# Reading a Nanobody Interface on a STAS Domain, One Substitution at a Time

## The two chains

The target is a STAS domain-containing protein from an unclassified *Neptuniibacter*. The binder is a nanobody, a single antibody domain that usually reaches its target through three loops, CDR1, CDR2 and CDR3. Residues are numbered sequentially along each chain, not by an antibody scheme.

Target sequence: MIQTHLNQDNQELTISIGERFDYSIHKAFRDAYRDIKTPRTNIAINLSSTKFIDSSALGMLLIAKEHVENINGKVTLVRPSETALRILKLANFDQLFKVV

Starting binder sequence: EVQLVESGGGLVQPGGSLRLSCAASGFTFSNYYTAWFRQAPGKEREGVSGIFSRNGKTYYADSVKGRFTISSDNAKNTVYLQMNSLRPEDTAVYYCARFNLDGDDDDPDFGRIYWGKGTLVTVSS

Here is the predicted structure of the unmutated complex.
């Protein structure tokens, strides 16, 4: 399950990921941001409920980063669990993304 | 399928330079992210730099910014890492990796990561 919230006051789209971040949500994840074209829109990906993340999710994050940076925004990964953070660090994504 | 072959590693003095190459073959993807990783003895593997195929945008780890430059030659299907001002702490096996970013709904290989075998860089007097 994916939930989205666009805050127009600060131009931030929050995408909240459920328990599993894998290819099963690929289409829903892409659809959450693909129509965002407003310059300097930031995306916050909330991983606070995520228990599982795999290499397909890493690919999905990279595509989102490419999209957002083409419109001069930033992607932030929010509250990854200890397990999710370990997987992100294997690909050194803590250097590619701001992690809070 | 996809094969990545790194080359250009070797022994170099502190302050010296090396240029690593990552030659790719056998791939059919048009959208991908190619990155250099390194692993020093007794340490976890870490990302060094990466480049997106579609827009050419580059990224660098803080520890290498200003010293390392990633680039691509699409005609040769090769990604390069120019390493300048090398330090002993840059000593590591350097790996090239490619992330498949072709996001068609039916692509079973989306998100797959292909790894090279690595090339050793030693920075020592």
């Amino acid at each position: 399950m994916i939930q989205t919230h666009l805050n127009q006051d600060n131009q931030e789209l929050t995408i909240s990921i459920g328990e599993r971040f894998d290819y099963s949500i690929h289409k829903a994840f892409r659809d959450a941001y693909r129509d965002i074209k407003t310059p300097r829109t930031n995306i916050a990906i909330n991983l606070s409920s995520t228990k599982f993340i795999d290499s397909s999710a890493l690919g999905m994050l990279l595509i989102a980063k490419e999209h957002v940076e083409n419109i001069n925004g930033k992607v932030t990964l929010v509250r990854p669990s200890e397990t999710a953070l370990r997987i992100l660090k294997l690909a050194n994504f803590d250097q590619l993304f701001k992690v809070v | 399928e996809v094969q990545l072959v790194e080359s250009g590693g070797g022994l170099v003095q502190p302050g010296g330079s090396l240029r690593l190459s990552c030659a790719a073959s056998g791939f059919t993807f048009s959208n991908y992210y190619t990155a250099w990783f390194r692993q020093a003895p007794g340490k976890e593997r870490e990302g060094v730099s990466g480049i997106f195929s579609r827009n050419g945008k580059t990224y660098y780890a803080d520890s290498v910014k200003g010293r390392f430059t990633i680039s691509s030659d699409n005609a040769k299907n090769t990604v390069y890492l120019q390493m300048n001002s090398l330090r002993p702490e840059d000593t590591a096996v350097y790996y090239c990796a490619r992330f498949n970013l072709d996001g068609d709904d039916d692509d079973p290989d989306f998100g797959r990561i292909y790894w090279g075998k690595g090339t050793l860089v030693t920075v020592s007097s």

All structures and all effects on binding described here are computed, taken from a structure prediction model's scoring of the interface, and none is measured. Whether any of these designs binds in reality is unknown.

## The site

The target offers mostly helical surface. Its apolar patch includes Gly59, Met60, Leu62, Ile63 and Leu96, and charged residues such as Lys65 and Glu66 lie among them. Tyr23 and His26 form another part of the site.

In the starting design, binder Phe52 and Tyr59 (CDR2) pack on target Leu62 and on Lys65 and Leu96, respectively. Binder Arg54 forms a salt bridge with target Glu66. From CDR3, Phe99 and Leu101 meet the Leu62 region, while Phe110 packs on Tyr23, His26, Gly59, Met60 and Ile63. Each design below is compared with the parent sequence, meaning the best design so far.

## CDR3 on the apolar patch

The first design carries Phe99Leu + Phe110Lys. Per the model, this pair probably impairs recognition of the target, and severely, so the parent sequence stays. Phe99 packed on target Leu62 and Phe110 on a broad patch from Tyr23 to Ile63; neither replacement settles into a reliable position. Placing a charged lysine against a largely apolar surface is a likely contributor, but the pair alone cannot divide the blame.

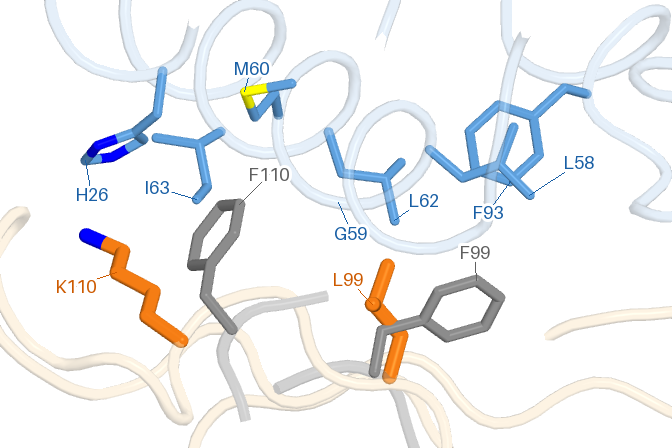
Phe99Leu + Phe110Lys, with the old side chains in gray, the new ones in orange and target residues, including His26, Met60, Leu62 and Ile63, in blue. Dashes in these pictures mark polar contacts in a single prediction; the text counts only contacts that most of the models share.

Next comes Leu101Ala. In the presence of this substitution, predicted binding to the target appears diminished, and the parent sequence is kept. Leu101 packed on target Gly59, Leu62 and Ile63, whereas the model cannot place Ala101 with confidence. Alanine is apolar too, so the missing bulk is the probable problem.

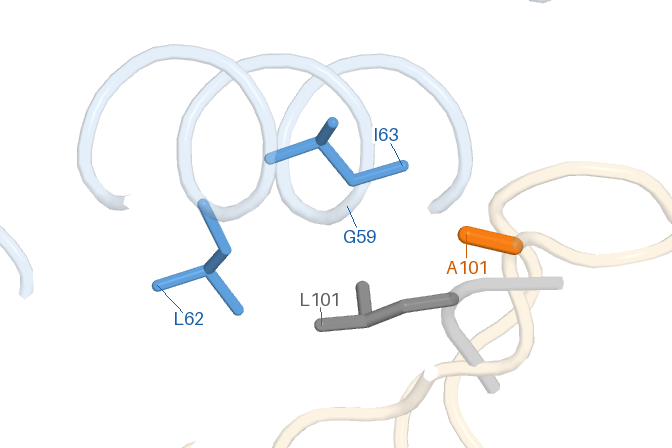
Leu101Ala, shown with target Gly59, Leu62 and Ile63.

The following design combines Asp109Glu + Arg112Lys. With both applied, binding to the target is presumably maintained at about the same level; the parent sequence does not change. Neither original side chain had a steady target contact, and Lys112 only grazes target Ser55. Both substitutions preserve charge, which fits the small effect. Elsewhere, binder Asn55 gains a hydrogen bond to target Glu66 while Arg54 loses its packing there.

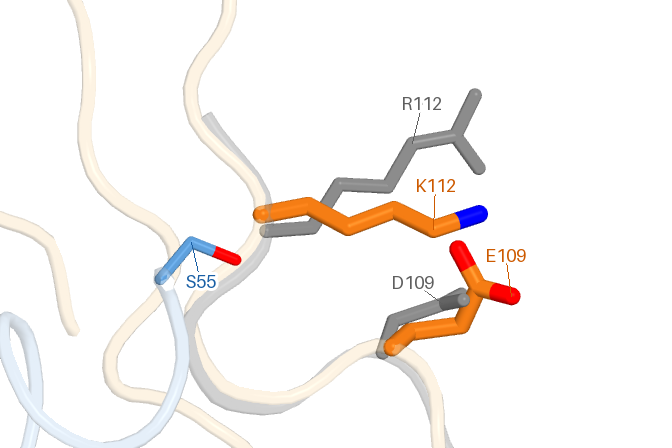
Asp109Glu + Arg112Lys, shown with target Ser55.

Phe99Leu is now examined alone. Binding to the target is what is modelled for this variant, and the result is near parity with the parent sequence, which is retained. Phe99 packed on target Leu62; Leu99 packs on neighboring Gly59 instead. Leucine remains apolar and fairly large, which may be enough here.

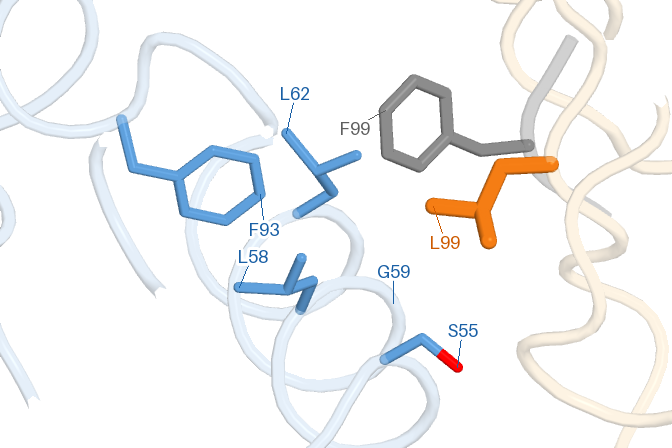
Phe99Leu, shown with target residues including Ser55, Gly59, Leu62 and Phe93.

## CDR2 across Leu62, Lys65 and Leu96

Two aromatic residues change together in Phe52His + Tyr59His. With this pair, the binder may well bind the target far less avidly, and the parent sequence stands. Phe52 packed on target Leu62, while Tyr59 packed on Lys65 and Leu96 and hydrogen-bonded to Glu69. Neither histidine has a dependable predicted position. Histidine is more polar than phenylalanine, a plausible handicap at position 52, but the two effects are not separated here.

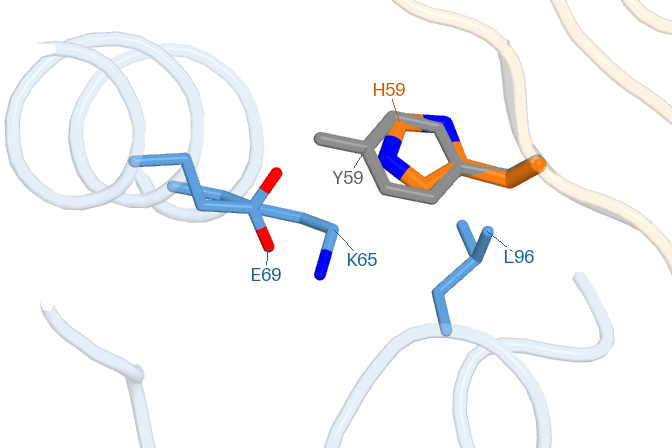
Tyr59His, with the variant laid onto the earlier design's pose, beside target Lys65, Glu69 and Leu96.

Phe52His alone is the next design. When it was modeled, the complex with the target was strongly destabilized, so it is not carried forward. The packing of Phe52 on target Leu62 gives way to a histidine with no trustworthy placement. This single change is therefore sufficient for a large predicted loss, probably because a polar ring replaces an apolar one. What Tyr59His added to the previous pair remains open.

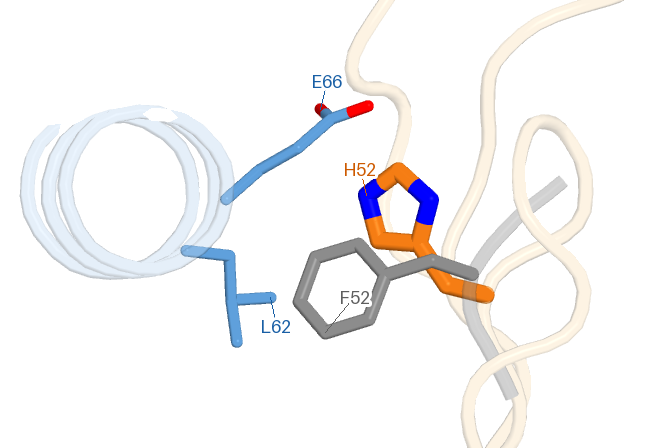
Phe52His, shown with target Leu62 and Glu66.

## CDR1 and the start of CDR3

This design joins Asn31His in CDR1 to Leu101Val in CDR3. Per the model, the combination probably leaves recognition of the target intact, with no clear difference from the parent sequence, which stays in place. Asn31 made only a glancing contact with target Glu66, and His31 makes no steady one. Val101 keeps the packing on Leu62 and Ile63 but loses Gly59. Valine is apolar and bulkier than alanine, which may explain why this pair avoids the loss seen with Leu101Ala.

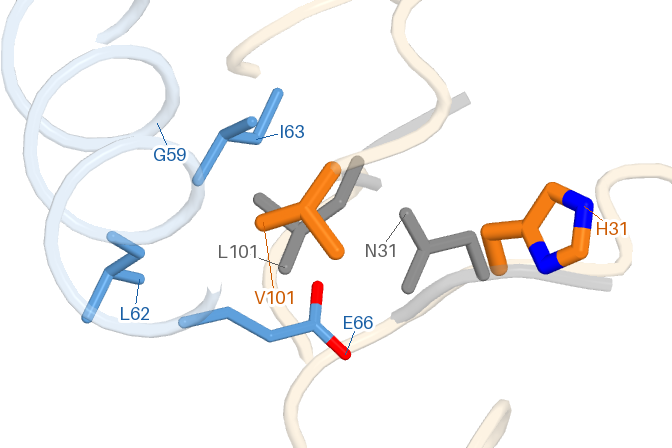
Asn31His + Leu101Val, shown with target Gly59, Leu62, Ile63 and Glu66.

Asn100Pro changes the residue beside Leu101. In its presence, predicted binding to the target appears greatly enhanced, and this design becomes the parent sequence. The direct contacts do not explain the size of the gain: Asn100 had no steady partner, and Pro100 merely brushes target Ile63. Proline restricts the backbone, so it may favor a useful loop shape. Around it, Asn31 gains a hydrogen bond to target Glu66, Glu44 packs on Leu90 and Phe52 reaches Lys65, while Tyr59 loses its contacts with Lys65 and Glu69.

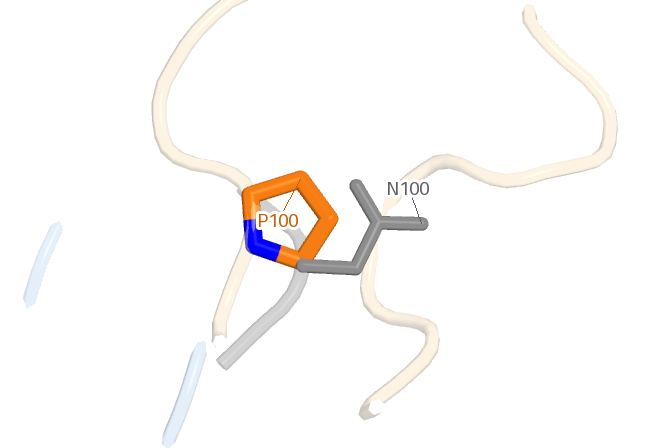
Asn100Pro, with no target residue close enough to be drawn.

## Tyr59 beside Gln95 and Leu96

Tyr59Asp is made on the Pro100 parent. With it applied, binding to the target is presumably reduced by a wide margin, and the parent sequence remains. Tyr59 packed on target Gln95 and Leu96; Asp59 retains only Leu96. Binder Lys65 also loses its hydrogen bond to target Gln95. A small, charged side chain likely makes a poor substitute for a large aromatic one on this surface.

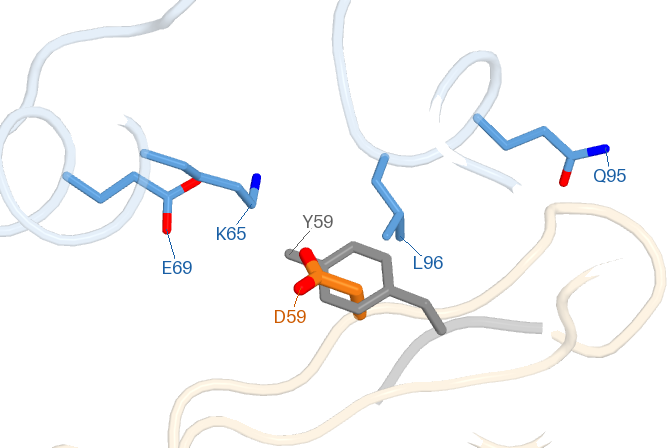
Tyr59Asp, shown with target Lys65, Glu69, Gln95 and Leu96.

## The far side of CDR3: Tyr23, His26 and Met60

The next design carries Lys57Ala + Phe110Tyr. Binding to the target is what is modelled for the pair, and the result is a plain gain over the running best, making this the new parent sequence. Residue 57 has no steady target contact before or after. Phe110 packed on target His26, Arg30 and Ile63; Tyr110 keeps those and adds Tyr23 and Met60. The wider aromatic contact may help, though the pair does not isolate it. Binder Asp105 trades its salt bridge with target Arg30 for packing.

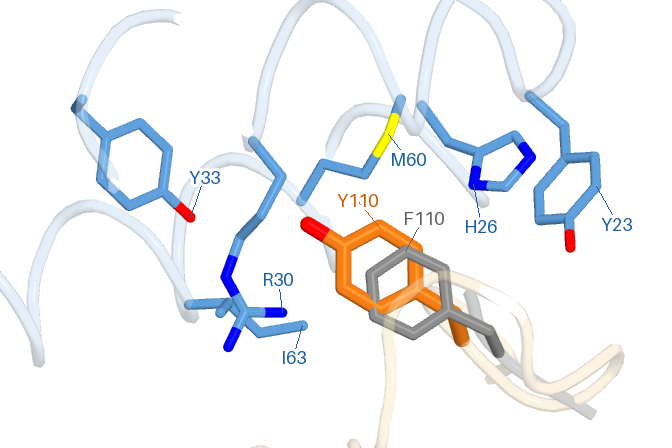
Phe110Tyr, shown with target residues including Tyr23, His26, Arg30, Met60 and Ile63.

Asn31Gln + Phe99Ala alters CDR1 and CDR3 at once. With this pair, the binder may well bind the target much less avidly; the parent sequence is unchanged. The parent's Asn31 hydrogen-bonded to target Glu66 and its Phe99 packed on Leu62, but neither new side chain is placed reliably. Alanine's small size is a likely weakness at position 99, although Asn31Gln could also contribute.

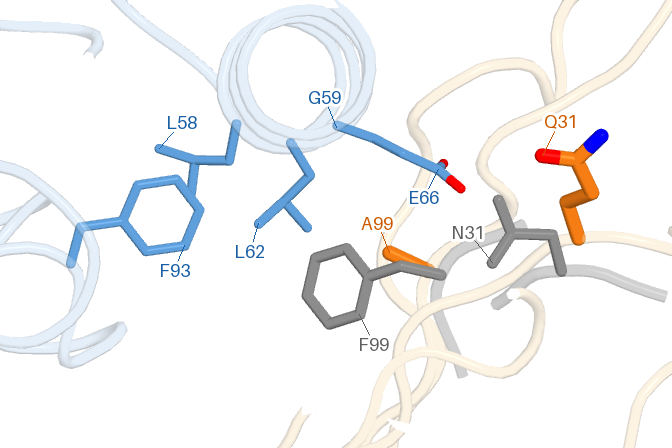
Asn31Gln + Phe99Ala, shown with target residues including Gly59, Leu62, Glu66 and Phe93.

Tyr110Phe + Gly111Ile comes next. When the pair was modeled, the complex with the target was essentially unaffected, and the parent sequence is kept. Phe110 packs only on target Ile63, fewer contacts than Tyr110 made. Meanwhile Ile111 packs on Tyr23, Ser56 and Met60, where Gly111 had only light contacts. The new apolar side chain may compensate for the contacts lost next door.

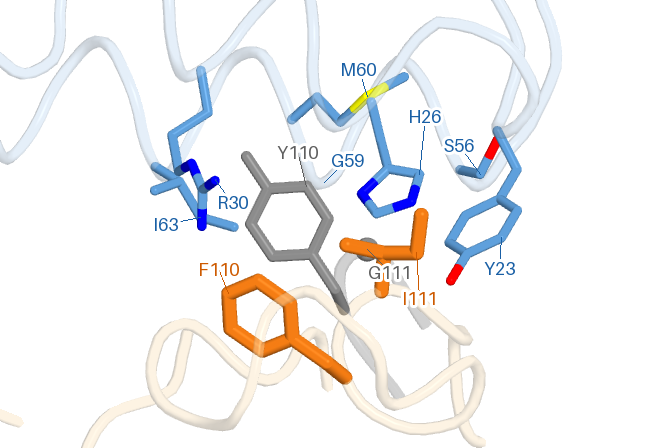
Tyr110Phe + Gly111Ile, shown with target residues including Tyr23, His26, Ser56, Met60 and Ile63.

Phe99Leu returns, now with Asp107Asn. Per the model, the two together probably impair recognition of the target substantially, and they are not carried forward. Phe99 packed on target Leu62 and Asp107 lightly touched Tyr23; neither replacement has a secure position. Phe99Leu alone was tolerated in the starting design, but that was before Pro100 and Tyr110 were present. The contacts do not show which substitution is responsible.

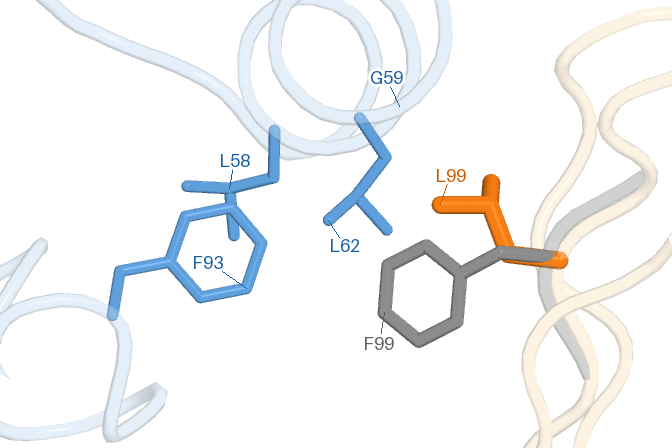
Phe99Leu, with the variant laid onto the earlier design's pose, beside target Leu58, Gly59, Leu62 and Phe93.

## CDR2 and CDR3 around the patch

Phe52Val + Gly103Tyr spans both loops. In the presence of this pair, predicted binding to the target appears severely diminished, leaving the parent sequence as it was. Phe52 packed on target Lys65 and Leu96, whereas Val52 only grazes Glu66. Tyr103 shifts a light contact from Arg30 to Ile63. Valine is apolar but much smaller than phenylalanine, a probable disadvantage, though Gly103Tyr may share the cost.

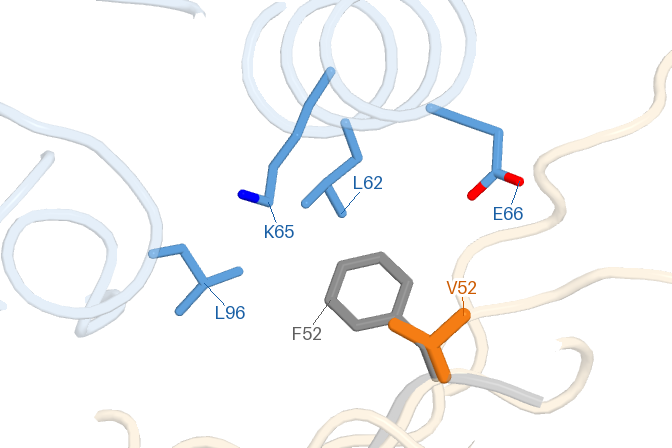
Phe52Val, shown with target Leu62, Lys65, Glu66 and Leu96.

Tyr110Ala tests one position by itself. With it applied, binding to the target is presumably reduced, and the parent sequence holds. Tyr110 packed on target Tyr23, His26, Arg30, Met60 and Ile63; Ala110 has no steady contact with any of them. The loss of a large aromatic surface is the likely reason.

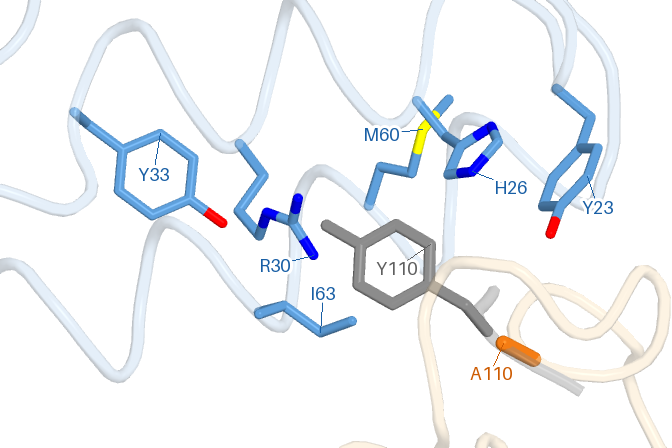
Tyr110Ala, shown with target residues including Tyr23, His26, Arg30, Met60 and Ile63.

## CDR1 at Glu66 and residue 111 of CDR3

Asn31Arg + Gly111Leu changes two separate contact points. Binding to the target is what is modelled for this variant, and the result is a large gain over the running best, so it becomes the parent sequence. Arg31 replaces a hydrogen bond to target Glu66 with a salt bridge and packing. Leu111 packs on Tyr23, His26, Ser56, Gly59 and Met60, which Gly111 could at most touch lightly. Opposite charge and added apolar bulk plausibly help, but their shares are unknown.

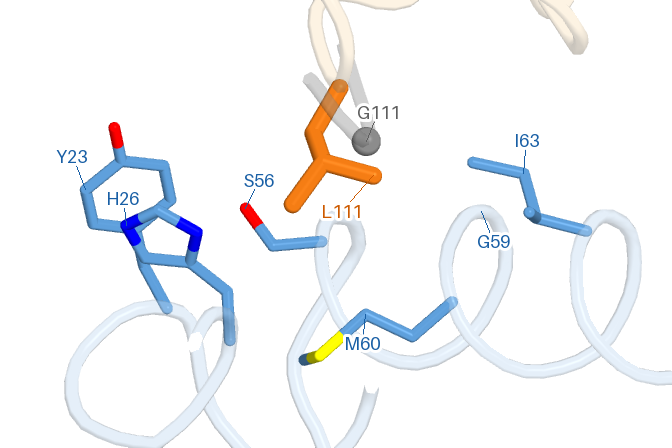
Gly111Leu, shown with target residues including Tyr23, His26, Ser56, Met60 and Ile63.

## Phe52 in the new setting

Phe52His is tried on this parent. With it, the binder may well bind the target less avidly, and the parent sequence is retained. Phe52 packed on target Leu62, Lys65 and Leu96; His52 instead hydrogen-bonds to Glu66. That polar contact apparently does not repay the lost apolar packing. Binder Arg54 also stops packing on Glu66, and Tyr59 loses its hydrogen bond to Lys65.

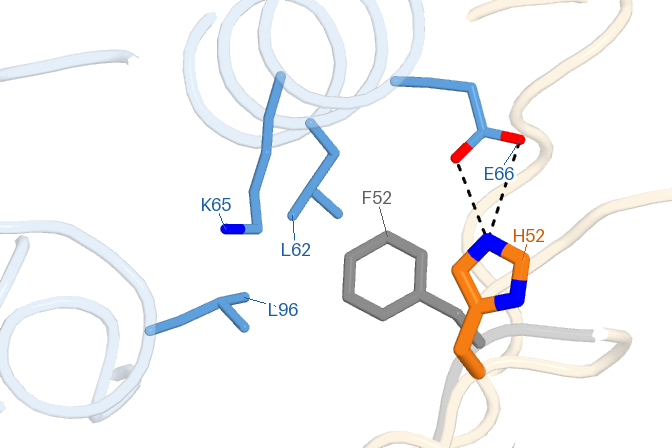
Phe52His, shown with target Leu62, Lys65, Glu66 and Leu96.

## The assembled interface

The overall best design carries Asn31Arg + Lys57Ala + Asn100Pro + Phe110Tyr + Gly111Leu, and its predicted binding is far better than that of the starting design.

Final binder sequence: EVQLVESGGGLVQPGGSLRLSCAASGFTFSRYYTAWFRQAPGKEREGVSGIFSRNGATYYADSVKGRFTISSDNAKNTVYLQMNSLRPEDTAVYYCARFPLDGDDDDPDYLRIYWGKGTLVTVSS

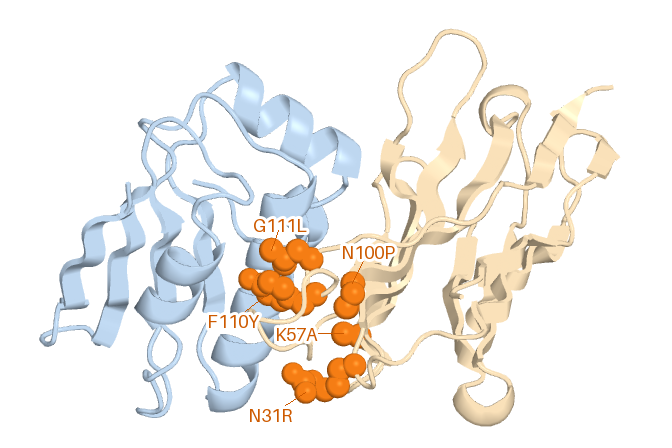
The whole final complex, with the target in pale blue, the binder in pale orange and side chains that differ from the start as orange spheres.

## What this target wants from a binder

The predictions favor a broad apolar and aromatic surface framed by well-placed charge. Position 52 is the clearest case: phenylalanine is favored over histidine in two settings, and valine fared badly in a pair. Position 59 favors tyrosine over aspartate; histidine there was tested only alongside Phe52His.

In CDR3, position 101 favors apolar bulk: leucine serves, valine appears acceptable, and alanine is too small. Position 110 favors an aromatic residue. Alanine alone weakens predicted binding, lysine appeared in a poor pair, and the choice between tyrosine and phenylalanine is unsettled. At 99, phenylalanine is the safer choice, since leucine's effect varied with its setting and partners. Leucine at 111 looks promising, as does arginine at 31 facing target Glu66, but they were credited only together. Proline at 100 is strongly favored, though probably through loop shape more than direct contact.

What the predictions advise against is trimming these large side chains or placing polar or charged groups on the apolar patch. Charge seems better used where the target offers an opposite partner, as Glu66 does for binder Arg31 and Arg54.